The target was a bacterial DGC domain-containing protein.

Target sequence: MKLGILPCQGACNVGNMTSKVALKYVDNEKINMVCALGLPLGIEKIIDMAKQNDKFIALNGCPMKCSSKALDKVGITGYEEIVLTSDFGIEKKQKLQ

Starting minibinder sequence: GPARLTRADRRELRRMRRRARRARGDAGQLESLRETIHMAIHLEFGPERGRRRHRRRALRAIARDPELSPLARRQFAAAAQ

Predicted complex (target, then binder):
Amino acid sequence: MKLGILPCQGACNVGNMTSKVALKYVDNEKINMVCALGLPLGIEKIIDMAKQNDKFIALNGCPMKCSSKALDKVGITGYEEIVLTSDFGIEKKQKLQ
Amino acid sequence: GPARLTRADRRELRRMRRRARRARGDAGQLESLRETIHMAIHLEFGPERGRRRHRRRALRAIARDPELSPLARRQFAAAAQ
């Protein structure tokens, strides 16, 4: 099974946390990390690569759910959704930490 | 042993173990990744986040846990380095 992950990679603290966790803990030889901007920009090659994954984790920092929305936009459904503020009670701040 | 894991760490690890036992095949791989992320958030940004030696020791203990999937164990072993 091919697994994908999409950290939202946003500019706030919780967005930065999604990138940090994915980079440190996710085995990028086994798990495909998808380019966050390629999906909403409609870059065909990135969308095609993303659709080769059988399952996804959408790793969102805040309730805007940008990772989930990017997957929805290109027709990828059935992903597992994580939202750091909701699931872990982490406070969104503009400062990076 | 117990000195390496806090009560909160053990609670999250028990959660991971339960889910690993319930999941099989492809669903087990997805669940293992999901639980790895939950544990990673707890260790990096939870109550003990400033304690780097504690985090490394906890990661090593988790990486040796036979009730977790090989994928999870490999990810925690790499993160402990």
């Amino acid at each position: 099974m091919k697994l994908g992950i999409l950290p939202c990679q946003g500019a706030c603290n919780v967005g930065n946390m999604t990138s940090k966790v994915a980079l440190k803990y996710v085995d990028n030889e086994k798990i495909n990390m998808v380019c966050a901007l390629g999906l909403p920009l409609g870059i065909e090659k990135i969308i095609d690569m993303a659709k080769q994954n059988d399952k996804f984790i959408a790793l969102n920092g805040c309730p805007m759910k940008c990772s989930s929305k990017a997957l929805d936009k290109v027709g990828i459904t059935g992903y597992e959704e994580i939202v750091l503020t909701s699931d872990f009670g982490i406070e969104k701040k503009q400062k990076l930490q | 042993g117990p000195a390496r894991l806090t009560r909160a760490d053990r609670r999250e690890l028990r959660r991971m173990r339960r889910r690993a036992r319930r999941a099989r095949g492809d669903a087990g791989q997805l669940e293992s990744l999901r639980e790895t992320i939950h544990m990673a958030i707890h260790l990096e940004f939870g109550p003990e986040r400033g304690r780097r030696r504690h985090r490394r020791r906890a990661l090593r203990a988790i990486a040796r846990d036979p009730e977790l999937s090989p994928l999870a164990r490999r990810q925690f072993a790499a993160a402990a380095q």

All structures and effects on binding described here were computed, and none was tested by experiment.

The first candidate was p.Ala40Arg/p.Glu44Ala/p.Ala79Met. The binder's Ala40 (helix 2) and Ala79 (helix 4) lay against the target's Tyr25, while Glu44 (helix 2) hydrogen-bonded to that tyrosine and formed a salt bridge with the target's Lys24. The candidate was predicted to bind far worse than the starting design, which remained the template. No reliable pose emerged, but replacing an acid and adding an arginine near a lysine may have turned attraction into repulsion.

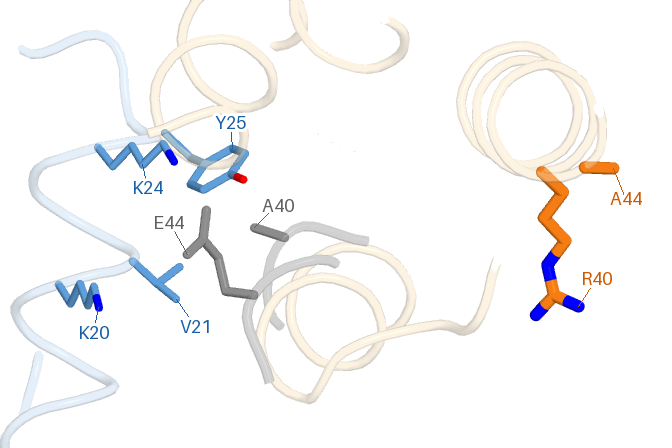
Substitutions p.Glu44Ala/p.Ala40Arg are overlaid on the earlier pose, with old side chains gray, new ones orange, and target residues, including Lys24 and Tyr25, blue. In every panel, a dashed line is a polar contact in that particular model; some don't hold up in repeat predictions, and the text doesn't count them.

Next came p.Leu33Trp/p.Leu71Tyr/p.Phe76Asn. Leu33, in binder helix 2, touched the target's Val26, Ile31 and Ile57; in helix 4, Leu71 met the target's Lys30 and Phe76 its Tyr25. Predicted affinity fell sharply, and the complex could not be modeled with confidence. Tryptophan may have been too bulky for the leucine's niche, though the other substitutions could also have been responsible.

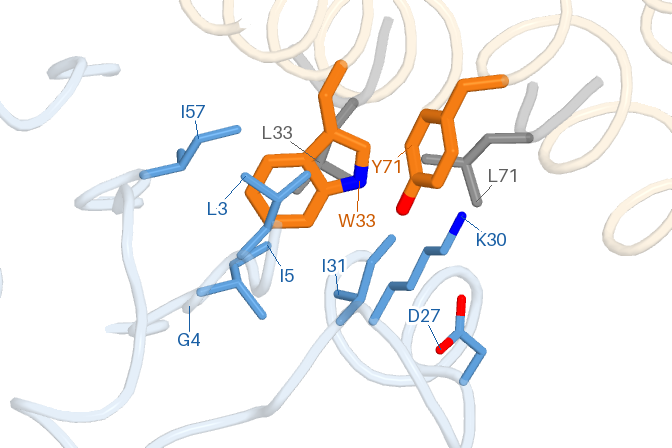
Substitutions p.Leu33Trp/p.Leu71Tyr are shown with the target's Leu3, Lys30, Ile31 and Ile57.

In p.Leu30Phe/p.Glu48Asp, the leucine being replaced reached from binder helix 2 to the target's strand residues Leu3, Lys55, Ile57 and Glu80, whereas Glu48, in a loop, had no lasting partner. This candidate came out ahead in the prediction and became the template. Phe30 kept the leucine's contacts and added the target's Phe56, while Asp48 stayed off the interface. The broad ring probably covered the strands more fully.

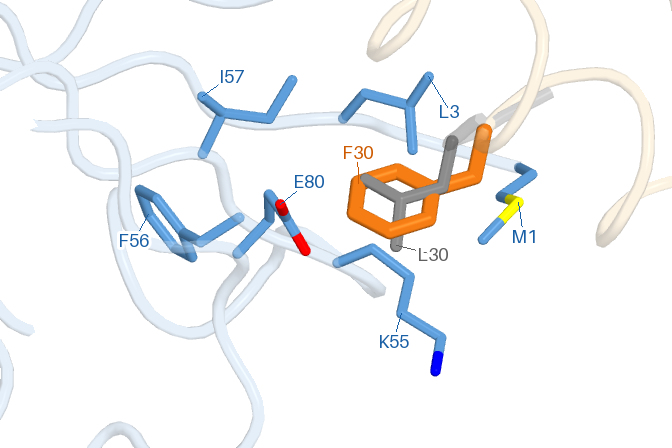
Substitution p.Leu30Phe is shown with the target's Leu3, Lys55, Phe56, Ile57 and Glu80.

Candidate p.Gln29Met/p.Phe45Lys/p.Leu71Glu altered binder residues that touched the target's Leu3 (Gln29), rested on its helical Met17, Lys20 and Val21 (Phe45), and grazed its Lys30 (Leu71). Predicted binding was essentially unchanged, so the template stayed. Met29 spread onto the target's Met1 and Lys30, and Glu71 hydrogen-bonded to its Asn28. Lys45 traded the ring's contacts for the target's Ile90 and a hydrogen bond to its Phe88 backbone. Gains and losses may have canceled.

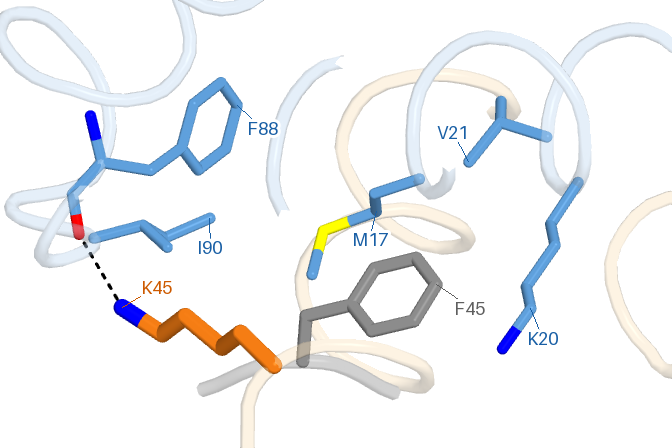
Substitution p.Phe45Lys is shown with the target's Met17, Lys20, Val21, Phe88 and Ile90.

With p.Phe30Tyr/p.Ile37Val/p.Ile41His, the changes ran along binder helix 2. Phe30 covered the target's strands, Ile37 contacted its Val21, Tyr25 and Ile57, and Ile41 sat among its Val21, Leu84 and Phe88. The prediction put this candidate far below the template, without a dependable pose. Adding polar groups and trimming an isoleucine plausibly spoiled a largely hydrophobic fit.

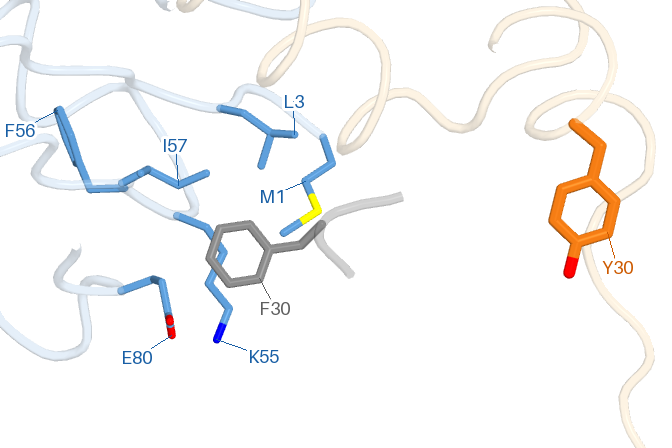
Substitution p.Phe30Tyr is overlaid on the earlier pose beside the target's Leu3, Lys55, Phe56 and Ile57.

Candidate p.Ile37Val/p.Ile41Ser changed just those two binder isoleucines, both of which touched the target's Val21. It was predicted to bind much worse. Val37 lost Val21 but reached the target's Leu59 and Ile82, and Ser41 retained only its Phe88. The shorter side chains likely left a nonpolar surface poorly covered.

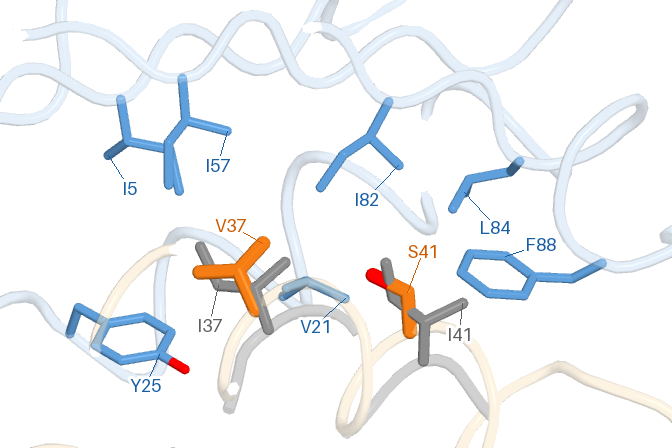
Substitutions p.Ile37Val/p.Ile41Ser are shown with the target's Val21, Tyr25, Ile57, Leu84 and Phe88.

In p.Asp26Pro/p.Ile41Tyr/p.Phe45Glu, binder helix 2 gave up the aspartate beside the target's Met1, the isoleucine against its Leu84 and Phe88, and the phenylalanine over its Met17. Predicted affinity decreased greatly, and no trustworthy complex was obtained. Proline can disturb a helix, tyrosine may have crowded the isoleucine's site, and glutamate is costly to bury, but these effects could not be separated.

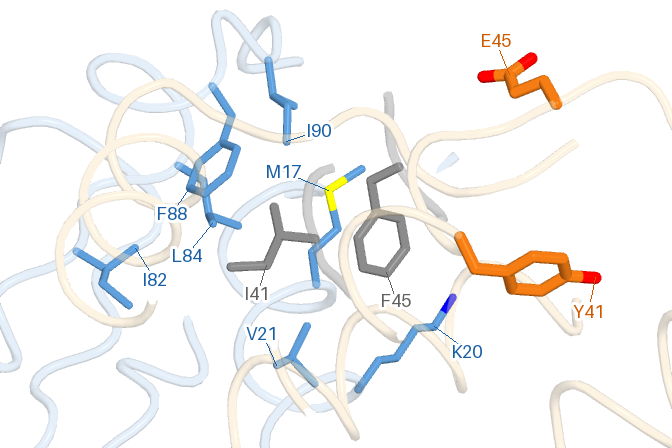
Substitutions p.Ile41Tyr/p.Phe45Glu are overlaid on the earlier pose near the target's Met17, Val21, Leu84 and Phe88.

Candidate p.Phe30Leu/p.His42Arg/p.Arg55Ile restored the binder's original leucine over the target's strands. His42, in helix 2, touched the target's Phe88, and Arg55, in helix 3, had no persistent contact. It scored below the template in the prediction. Arg42 still met Phe88 and Ile55 stayed clear, but Leu30 did not reach the target's Phe56, making the missing ring a likely cause.

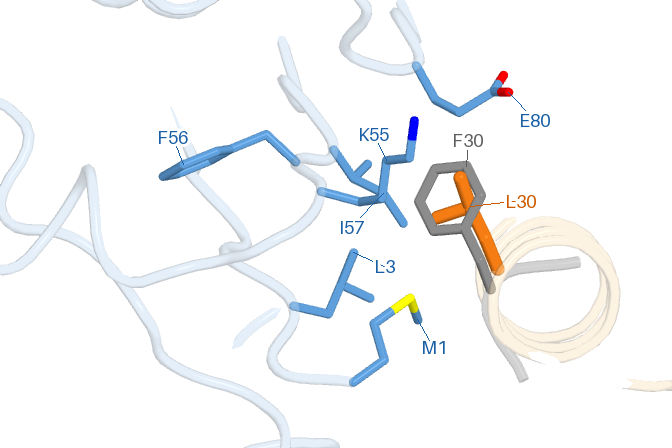
Substitution p.Phe30Leu is shown with the target's Leu3, Lys55, Phe56 and Ile57.

Candidate p.Arg55Ile/p.Leu71Glu paired the same helix 3 substitution, away from any steady contact, with a change to the binder leucine that only brushed the target's Lys30. Predicted affinity increased, and both substitutions entered the template. Glu71 hydrogen-bonded to the target's Asn28, suggesting that a polar side chain suited this loop. Ile55 made no lasting contact, although removing a positive charge might have helped near the target's lysines.

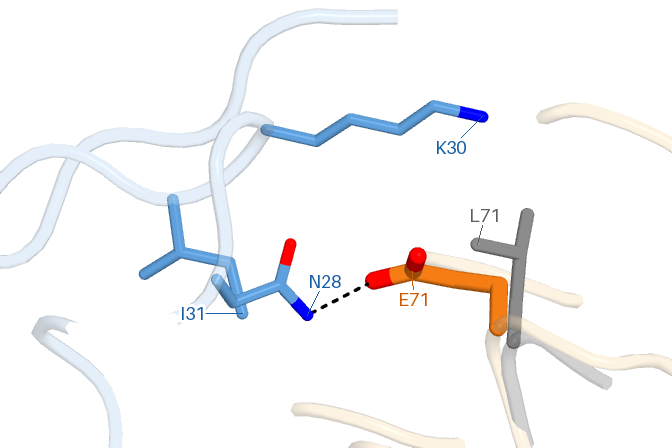
Substitution p.Leu71Glu is shown with the target's Asn28, Lys30 and Ile31.

Next was p.Ile41Phe/p.Ala78Gln/p.Ala79Asp. The binder's Ile41 contacted the target's Val21, Leu84 and Phe88; in helix 4, Ala78 rested on the target's Tyr25, and Ala79 skimmed its Lys24 and Tyr25. The candidate came out far behind in the prediction. Phe41 kept the same partners, Gln78 made only glancing contacts, and Asp79 hydrogen-bonded to Lys24 and Tyr25. Elsewhere, the binder's Phe30 lost the target's Phe56 and Glu80, so the larger side chains may have shifted the binder.

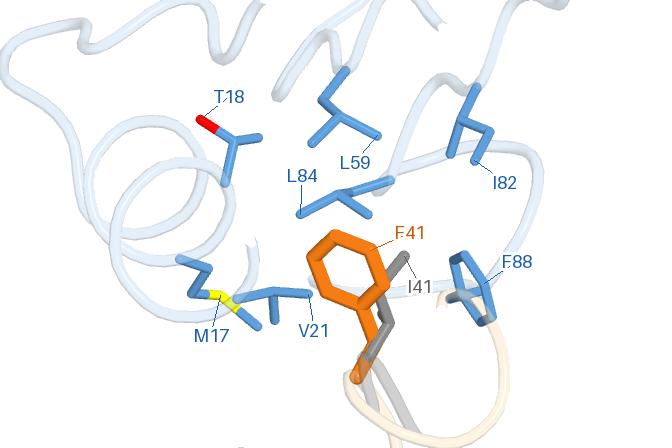
Substitution p.Ile41Phe is shown with the target's Val21, Leu84 and Phe88.

Candidate p.Ile41Gln/p.Glu71Val replaced that same binder isoleucine, along with the glutamate bonded to the target's Asn28. Binding was predicted to be far weaker, and the pose was uncertain. Glutamine presumably suited the hydrophobic site poorly, and a valine side chain could not supply the hydrogen bond.

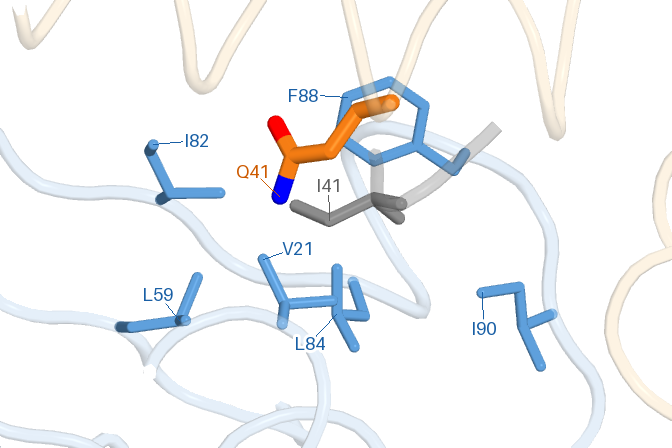
Substitution p.Ile41Gln is shown with the target's Val21, Leu84 and Phe88.

In p.Asp26Gln/p.Phe45Pro/p.Ala78Ser, the outgoing binder residues touched the target's Met1, Met17 and Tyr25, respectively. This candidate scored far below the template in the prediction and could not be placed reliably. Proline, lacking a backbone amide hydrogen, may have distorted the end of helix 2.

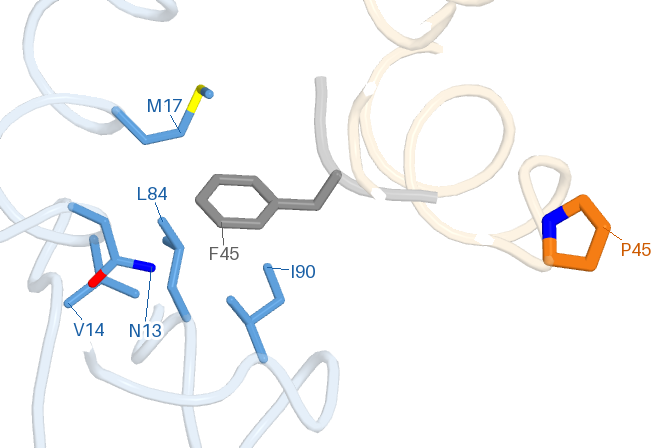
Substitution p.Phe45Pro is overlaid on the earlier pose near the target's Met17, Leu84 and Ile90.

Candidate p.Leu33Gly/p.Phe45Tyr changed the binder leucine nestled among the target's Leu3, Ile5, Tyr25, Ile31 and Ile57, and the ring on its Met17. Predicted affinity dropped steeply. Tyr45 kept Met17 and added the target's Ile90, but Gly33 held no stable contact, and the binder's Ile37 lost the target's Val21 and Ile57. Glycine probably left a cavity and loosened the helix.

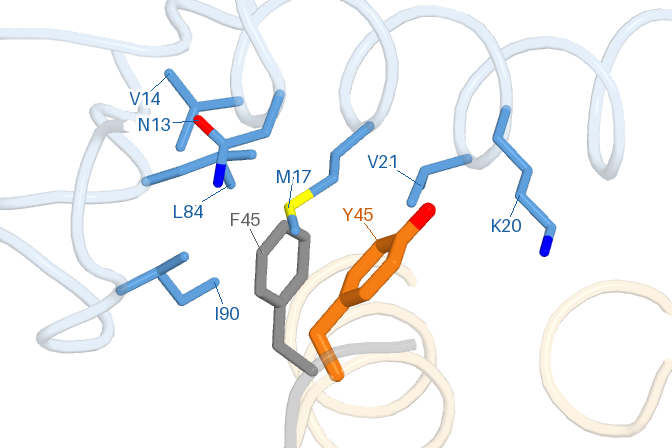
Substitution p.Phe45Tyr is shown with the target's Met17, Val21 and Ile90.

Candidate p.Leu33Met/p.Ile37Tyr/p.His38Ala again involved the binder's Leu33, together with Ile37, on the target's Val21, Tyr25 and Ile57, and His38, on its Phe88. It was predicted to bind far worse, with no credible pose. Tyrosine may have overfilled the middle of the interface, though no substitution was tested alone.

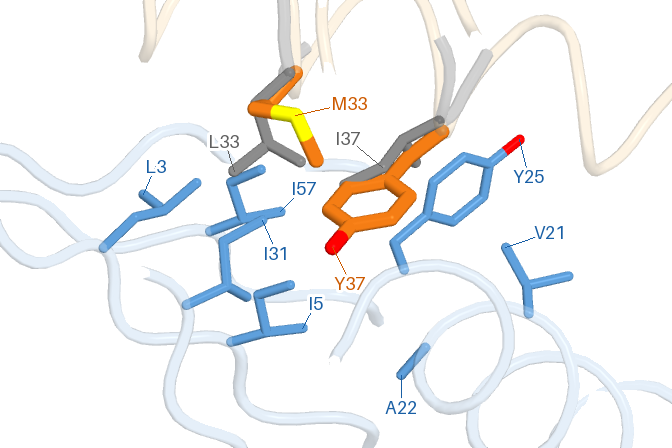
Substitutions p.Ile37Tyr/p.Leu33Met are shown with the target's Leu3, Val21, Tyr25 and Ile57.

In p.Gln29Glu/p.Thr36Ser/p.Phe45Met, all in binder helix 2, Gln29 had only lightly met the target's Met1, Leu3 and Lys30, Thr36 had hydrogen-bonded to its Tyr25, and Phe45 had leaned on its Met17. The candidate was predicted to bind better and became the template. Glu29 formed a salt bridge with Lys30, Ser36 kept the Tyr25 bond and added one involving the backbone, and Met45 reached the target's Met17, Phe88 and Ile90. Charge pairing, hydrogen bonding and methionine's flexibility could each have contributed.

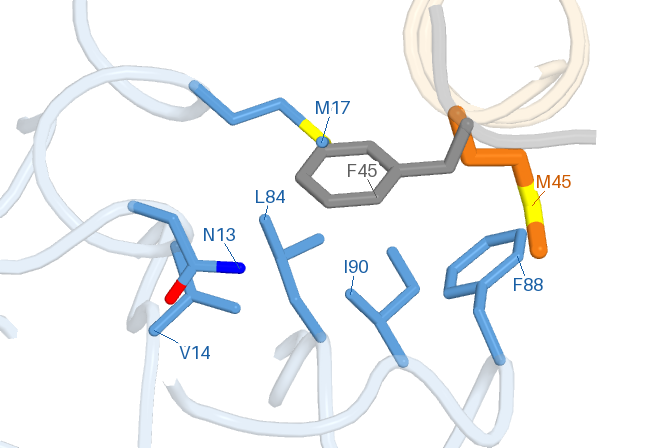
Substitution p.Phe45Met is shown with the target's Met17, Phe88 and Ile90.

Candidate p.Asp26Ser/p.Phe30Leu altered the binder residues on the target's Met1 and across its strands. It came out behind in the prediction. Ser26 still touched Met1, while Leu30 again fell short of the target's Phe56, strengthening the inference that the ring mattered.

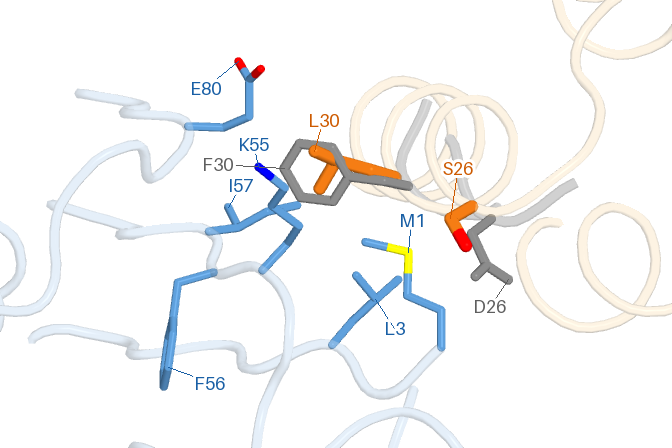
Substitutions p.Phe30Leu/p.Asp26Ser are shown with the target's Met1, Leu3, Phe56 and Ile57.

Candidate p.Ala3Val/p.Ala8Glu/p.Leu13Ile changed the binder's opening loop and helix 1, where none of these residues steadily touched the target. It scored about level with the template in the prediction and was not kept. The new side chains also stayed off the interface, which probably explained the result.

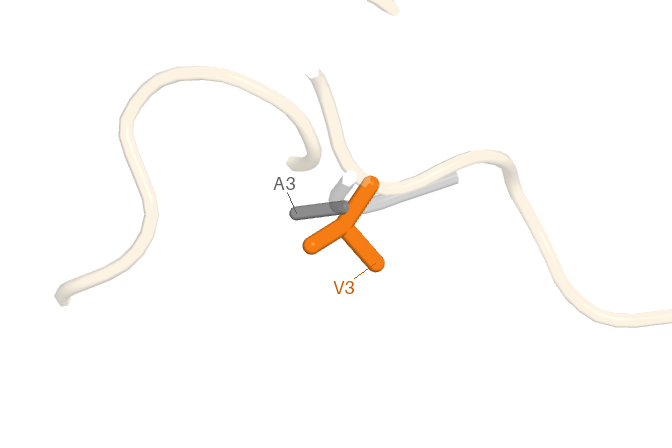
Substitution p.Ala3Val is shown with no target residue close enough to draw.

The best design carried p.Gln29Glu/p.Leu30Phe/p.Thr36Ser/p.Phe45Met/p.Glu48Asp/p.Arg55Ile/p.Leu71Glu. It had a confidently modeled interface and was predicted to bind far better than the starting design.

Final sequence: GPARLTRADRRELRRMRRRARRARGDAGEFESLRESIHMAIHLEMGPDRGRRRHIRRALRAIARDPELSPEARRQFAAAAQ

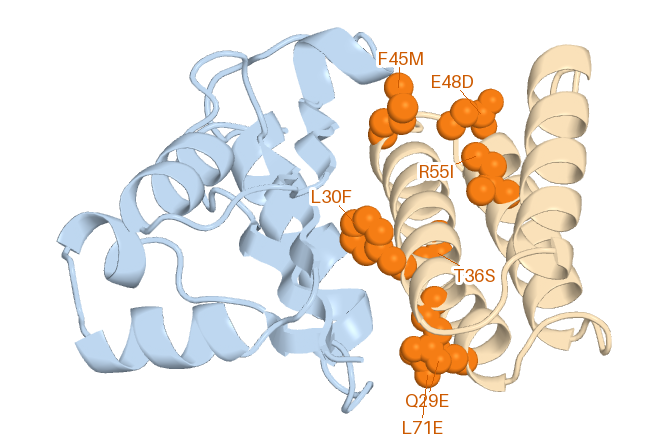
The final complex is shown with the target pale blue, the binder pale orange, and side chains that differ from the start as orange spheres.

Overall, the predictions favored a closely fitted hydrophobic face on binder helix 2: phenylalanine at position 30 over the target's strands, leucine at 33 and isoleucine at 37 against its Tyr25 and Ile57, and isoleucine at 41 among its Val21, Leu84 and Phe88. Binder position 45 was more tolerant, with flexible methionine in the best design. Around this core, the favored designs paired the binder's Glu29, Arg34 and Glu44 with the target's Lys30, Glu80 and Lys24, respectively, and hydrogen-bonded the binder's Ser36 and Glu71 to the target's Tyr25 and Asn28.

The predictions argued against prolines in helix 2 and against shrinking, enlarging or adding polarity to the binder's core side chains. Every candidate that altered binder position 33, 37 or 41 fell far behind in the models, although substitutions always came in groups, so each position's role remained an inference.